Client: Which surface does this minibinder cover on its target, a DUF86 domain-containing protein from Bacteroidota?

Target: MQRKLLKYILDIESVIEEIESIKKKTQNDFNLFSEDIIFQRAVERDLEIIGEAIRKMIEINPEIQITASKNIIGLRNIISHAYDSVEPEMLWGIIQKNIPVLADEIRKLKAG

Starting binder: GLDAAYEKLKAAVENIDSLSLEELRAIYEELQPVMDGLYKEVYESEEPMSDEDRRKYFRSYGLLMIIEQRLRELEAAQ

Backbone model:
Amino acid sequence: MQRKLLKYILDIESVIEEIESIKKKTQNDFNLFSEDIIFQRAVERDLEIIGEAIRKMIEINPEIQITASKNIIGLRNIISHAYDSVEPEMLWGIIQKNIPVLADEIRKLKAG
Amino acid sequence: GLDAAYEKLKAAVENIDSLSLEELRAIYEELQPVMDGLYKEVYESEEPMSDEDRRKYFRSYGLLMIIEQRLRELEAAQ
Repeated sequence: MQRKLLKYILDIESVIEEIESIKKKTQNDFNLFSEDIIFQRAVERDLEIIGEAIRKMIEINPEIQITASKNIIGLRNIISHAYDSVEPEMLWGIIQKNIPVLADEIRKLKAG
Repeated sequence: GLDAAYEKLKAAVENIDSLSLEELRAIYEELQPVMDGLYKEVYESEEPMSDEDRRKYFRSYGLLMIIEQRLRELEAAQ
């Protein structure tokens, strides 16, 4: 059980590193992010992976405290059911506001 | 509430290149606390948020962040 939990923690860390790389490649500039559908699709997939990993972690240990989880789990449902691509503005808010909070929380879970 | 904040943020971003530093700062200072208050309502409420409202909420945060980026650009140019 703890081994499975650590697996999901490491998966989330890896995906967050990809999101941060995308922010660097777009120079942390919304206009560059919004012009490149490949980055947007990568972030959509990254957020789906994160949301599913968090859901599995909570199934293993319901006492886990991940403040951003409510936001990110809900996002997975929206992204999974979207007929069209998700708006770039939505993805931008998540990677700028929610992902840094999640990164800090995951770091704390890994250390503790 | 959320609909009103969303419409204001959307309008501001649609006109973002024509807004002055002072106008953008006023918009941000008005709407940032509104978005923080909506976060509290959404995640402390027992009532589930619809997927449509959740999408609008996240998009609204994205629009606010675009305004913040423009503010930082204009402030750096001062």

Consultant: A mostly helical face, where the target's nonpolar Leu75, Ile78, Met90 and Ile94 lie alongside its acidic Glu87 and Glu89. The 78-residue binder meets it with helix 3. All structures and effects here come from computation rather than experiment. Each mutant is compared with the template, the best design so far.

Client: What does I66F do?

Consultant: It gives a poorer predicted binder. The binder's Ile66, in helix 3, rests against the target's Phe30 and Glu89. A rigid ring may be too bulky there, but the mutant cannot be placed reliably on the target.

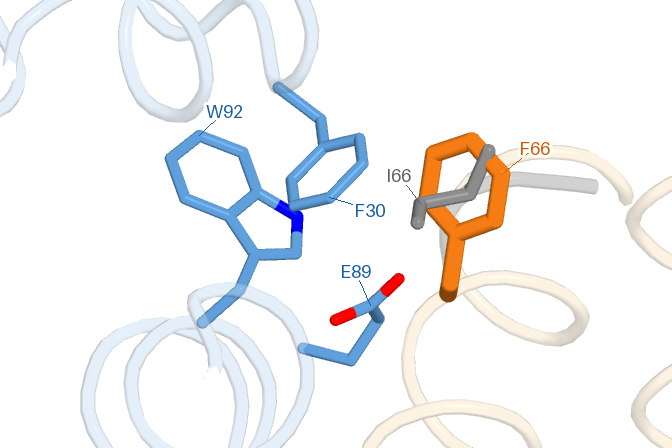
I66F, with the old side chain gray, the new one orange, and the target's Phe30, Glu89 and Trp92 blue. Only one of the repeated predictions is pictured each time, with dashes for its possible hydrogen bonds; only those that persist from model to model count as bonds in the text.

Client: And F58R?

Consultant: It scores below the template. The binder's Phe58, in helix 3, nestles among the target's Asn71, Leu75, Met90 and Ile94. No dependable pose emerges with arginine, whose charge probably suits this largely nonpolar patch poorly.

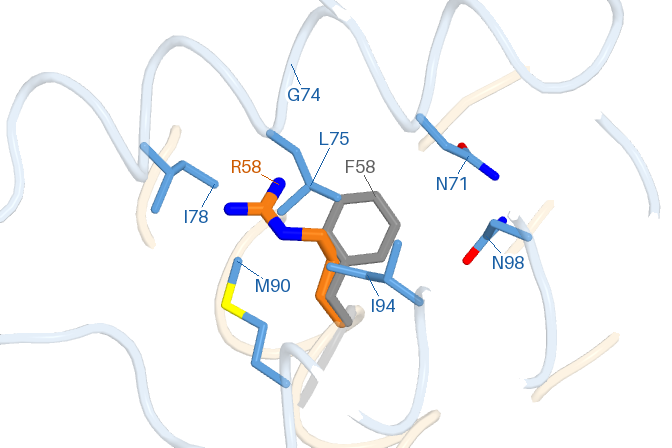
F58R overlaid on the template's pose, near the target's Asn71, Leu75, Met90 and Ile94.

Client: What about R59Y + Q69K?

Consultant: The pair is computed to be unfavorable. In helix 3, the binder's Arg59 forms a salt bridge with the target's Glu87, while Gln69 hydrogen-bonds to the target's Asp29 and Phe30 backbone. Tyrosine cannot keep a salt bridge, but the new pose is uncertain and neither edit can be blamed alone.

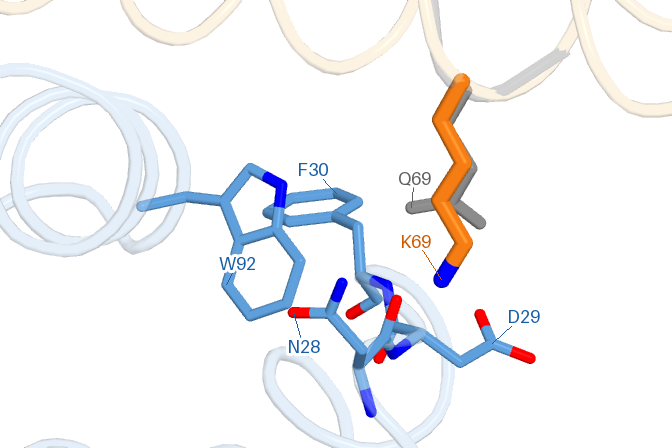
Q69K overlaid on the template's pose, near the target's Asn28, Asp29, Phe30 and Trp92.

Client: How does F58G fare?

Consultant: It is predicted to be damaging, with no trustworthy pose. Glycine removes the ring that met the target's Leu75, Met90 and Ile94, and may also loosen the helix. Together with F58R, this suggests a need for nonpolar bulk.

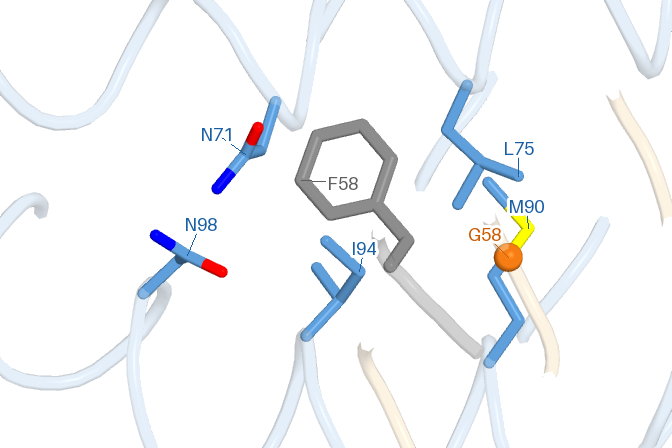
F58G, with the target's Asn71, Leu75, Met90 and Ile94.

Client: And G62K?

Consultant: That mutant is a poorer predicted binder. The binder's Gly62, in helix 3, only grazes the target's Glu89, Trp92 and Gly93. Lysine's contacts cannot be assigned, but there may be little room for a side chain.

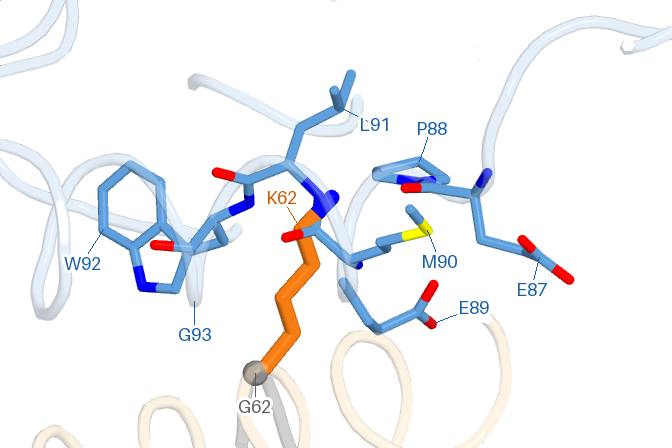
G62K overlaid on the template's pose, near the target's Glu89, Trp92 and Gly93.

Client: What about G62S?

Consultant: It also scores below the template, again without a reliable placement. Serine is small, so the binder may need glycine for its helix to approach the target closely.

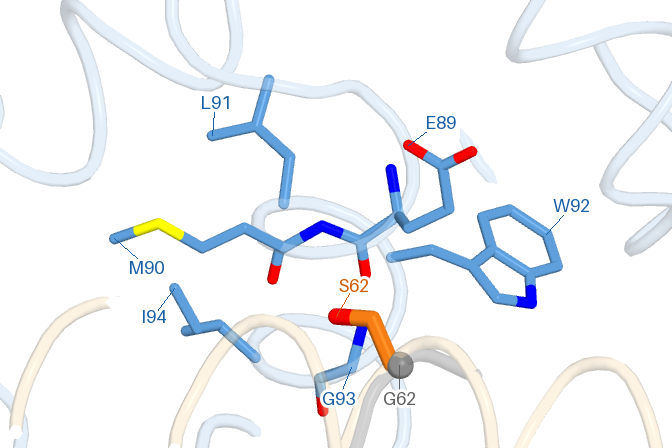
G62S overlaid on the template's pose, near the target's Glu89, Trp92 and Gly93.

Client: What happens with R54Y?

Consultant: It is a far better predicted binder and becomes the template. The binder's Arg54, in helix 3, lies against the target's Gly74 and Ile78, whereas tyrosine just brushes Ile78. The binder's Phe58 now reaches both of those residues, so the benefit may come from better seating of that ring.

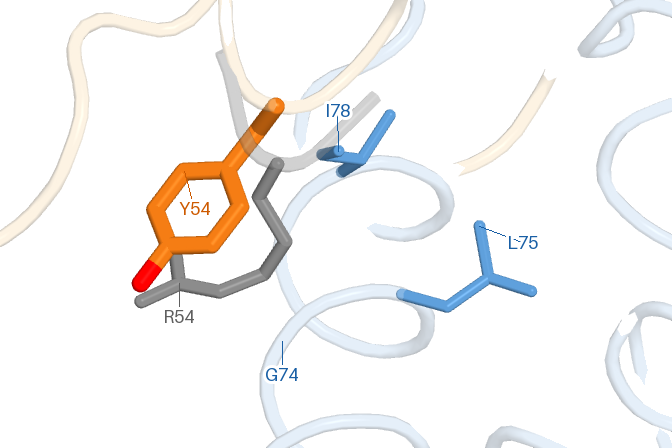
R54Y, with the target's Gly74, Leu75 and Ile78.

Client: And D36P + L63F?

Consultant: The pair is predicted to be advantageous, and both edits are carried forward. In helix 2, the binder's Asp36 skims the target's Lys97, while proline makes no lasting contact. In helix 3, Phe63 meets the target's Glu89, as leucine does. Elsewhere, the binder's Tyr39 now leans on the target's Lys70, and its Tyr43 hydrogen-bonds to the target's Asn71 and Lys70 backbone. Engaging helix 2 may explain the gain, though neither edit is isolated.

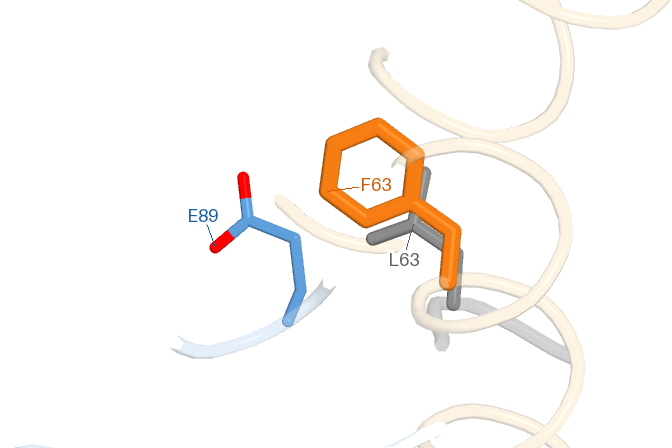
L63F, with the target's Glu89.

Client: How does M65F compare?

Consultant: It scores below the new template. Either side chain at this helix 3 position touches the target's Gln96 and Lys97. Some contacts appear elsewhere, but the binder's Tyr39 loses its packing against the target's Lys70, and its Tyr43 loses the backbone hydrogen bond. Flexible methionine may accommodate that arrangement better than a ring.

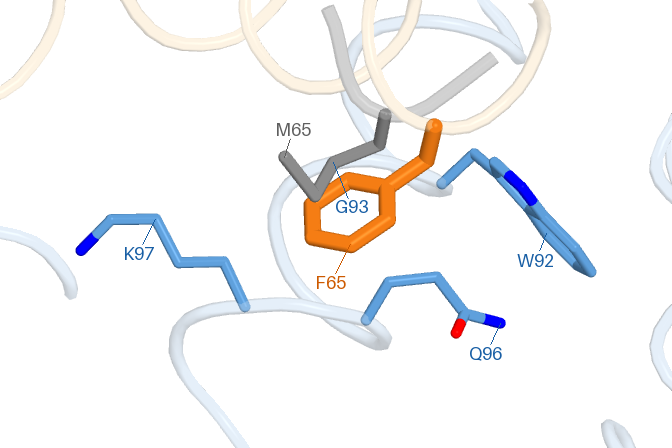
M65F, with the target's Trp92, Gly93, Gln96 and Lys97.

Client: And R59M?

Consultant: It is computed to be strongly unfavorable. In this template, the binder's Arg59 runs along the target's Glu87, Glu89 and Met90, forming a salt bridge with Glu89. Methionine keeps only Glu87 and Met90, and the pose changes. These acidic residues probably favor a positive partner.

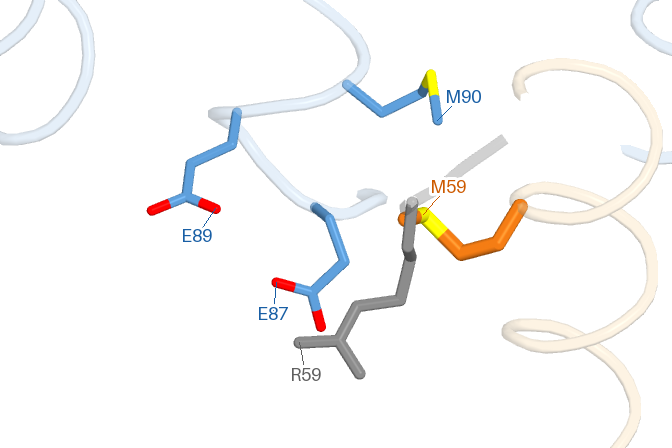
R59M, with the target's Glu87, Glu89 and Met90.

Client: What does E68Q do?

Consultant: It scores far below the template. Neither side chain at this helix 3 position touches the target consistently. The binder's Tyr43 and Tyr57 lose hydrogen bonds to the target's Asn71 while other contacts form, but the contacts do not explain why this edit has such reach.

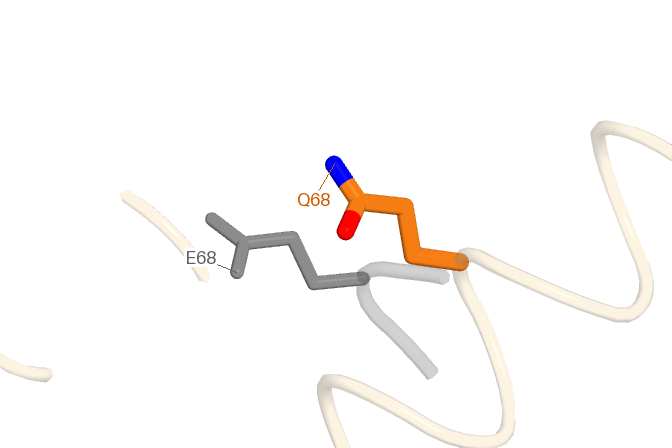
E68Q, with no target residue near enough to draw.

Client: And D17G?

Consultant: It scores above the template and is kept. The position lies in the binder's helix 1, with no stable target contact before or after. The binder's Gln69 gains hydrogen bonds to the target's Trp92 and Gln96, which may help, though the link to the edit is unclear.

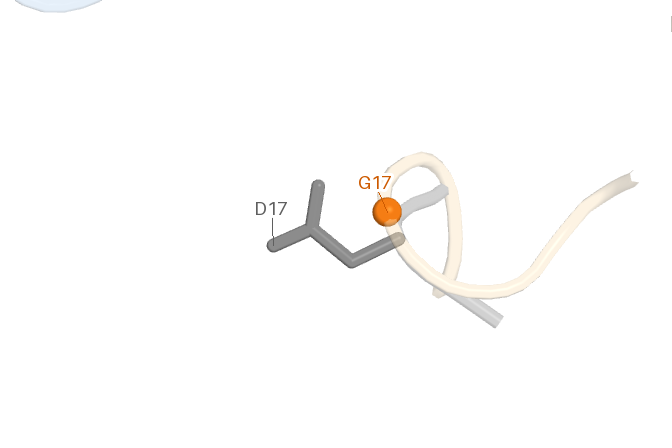
D17G, with no target residue within drawing distance.

Client: What about I66Q?

Consultant: It is predicted to be severely damaging. Glutamine touches the target's Phe30 as isoleucine does, but a polar amide is probably a poorer partner for that ring. The binder's Arg59 also moves its salt bridge from the target's Glu89 to Glu87. Taken with I66F, this suggests that both shape and nonpolar character matter.

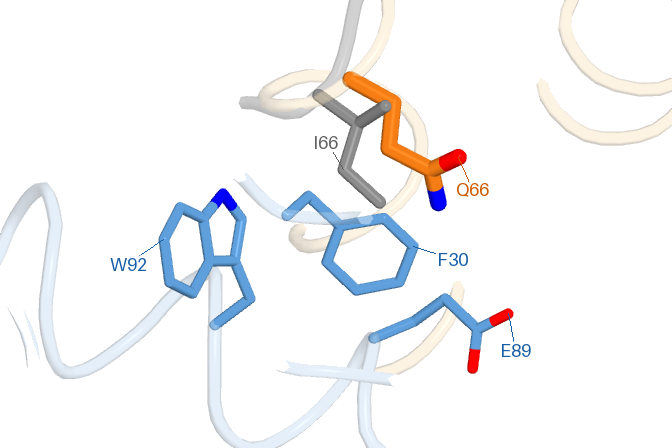
I66Q, with the target's Phe30, Glu89 and Trp92.

Client: How does F63N fare?

Consultant: This mutant is a much poorer predicted binder. The binder's Phe63 covers the target's Glu89, which asparagine hardly reaches, and the binder's Arg59 again leaves Glu89 for Glu87. A larger nonpolar side chain may help hold the Glu89 salt bridge in place.

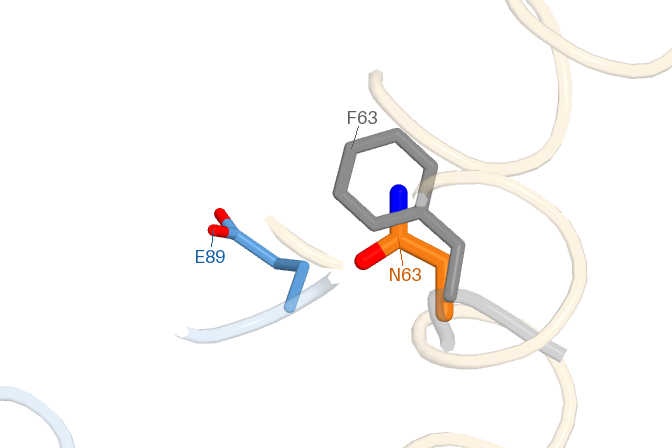
F63N, with the target's Glu89.

Client: And R59Q + Q69F?

Consultant: Together they are computed to be highly unfavorable. The binder's Gln59 keeps arginine's neighbors, but offers the target's Glu89 a hydrogen bond instead of a salt bridge. Its Phe69 gives up the hydrogen bonds and packing with the target's Trp92 and Gln96, and merely grazes Asn28. Either loss could be responsible.

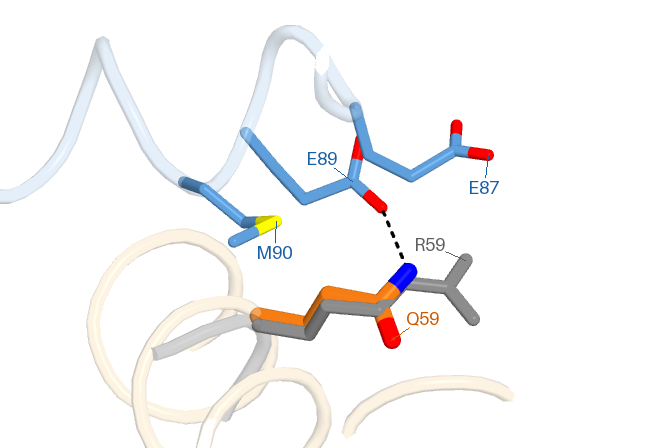
R59Q, with the target's Glu87, Glu89 and Met90.

Client: What about Y43F + I66M?

Consultant: That pair scores far below the template. Without its hydroxyl, the binder's residue 43 loses its hydrogen bonds and packing with the target's Lys70 and Asn71, only brushing Gly74. The binder's Met66 still meets the target's Phe30. New salt bridges form to the target's Lys70 and Glu87, but the one to Glu89 goes. The two edits' effects cannot be separated.

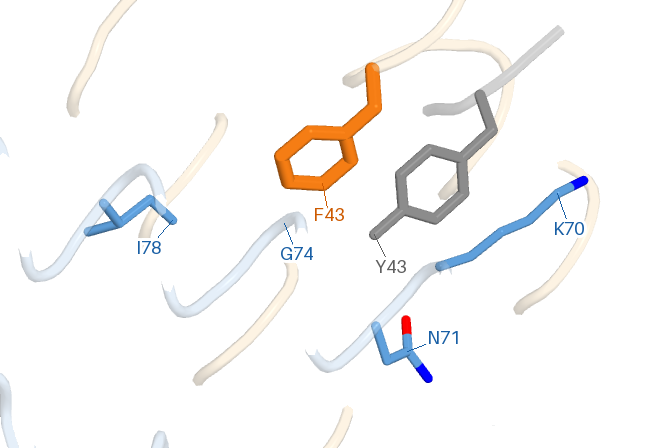
Y43F, with the target's Lys70, Asn71, Gly74 and Ile78.

Client: And Y43F + F58Y?

Consultant: It is a poorer predicted binder. The binder's Phe43 stays against the target's Lys70 but lacks tyrosine's hydrogen bonds. Its Tyr58 keeps phenylalanine's packing and adds hydrogen bonds to the target's backbone at Asn71 and Leu75. These apparently do not offset the losses, which include the binder's Gln69 leaving the target's Trp92. The effect of F58Y alone is unknown.

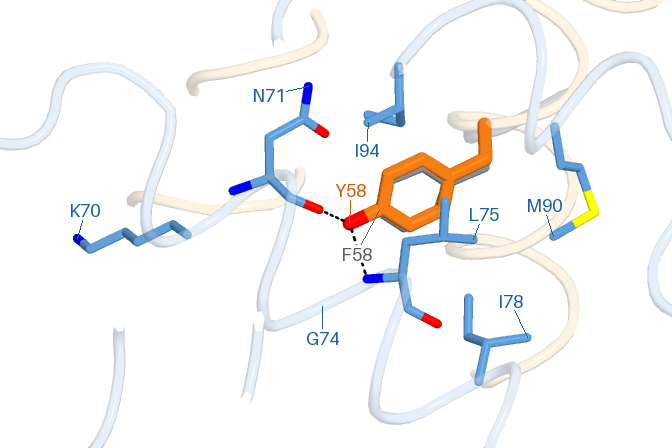
F58Y, with the target's Asn71, Gly74, Leu75, Ile78, Met90 and Ile94.

Client: Which design ranks highest overall?

Consultant: The one carrying D17G + D36P + R54Y + L63F. It is a far better predicted binder than the start, with a confidently modelled interface.

Its sequence: GLDAAYEKLKAAVENIGSLSLEELRAIYEELQPVMPGLYKEVYESEEPMSDEDYRKYFRSYGFLMIIEQRLRELEAAQ

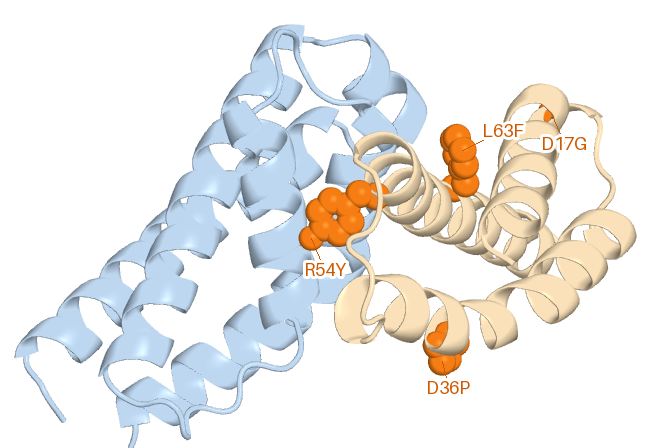
The final complex, with the target pale blue, the binder pale orange, and side chains that differ from the start as orange spheres.

Client: So what does this target want from a binder?

Consultant: The predictions favor a helix 3 with a nonpolar ring at 58, over the target's Leu75, Ile78, Met90 and Ile94, and with tyrosine rather than arginine at 54. For the target's Glu89, they favor a positive Arg59 and a large nonpolar residue at 63. They also favor the binder's tiny Gly62, flexible Met65 and branched Ile66, the last against the target's Phe30.

Around that core, the best model has hydrogen bonds from the binder's Tyr43 and Tyr57 to the target's Asn71, from its Tyr61 to the target's Asn98, and from its Gln69 to the target's Trp92 and Gln96, though no mutant isolates these residues.

In the binder, the predictions argue against adding charge or removing bulk at 58, neutralizing 59, adding a side chain at 62, putting polar amides at 63 or 66, and putting rings at 65 or 66. They also favor keeping Glu68 and Gly17, so positions without target contacts should not be assumed free to change.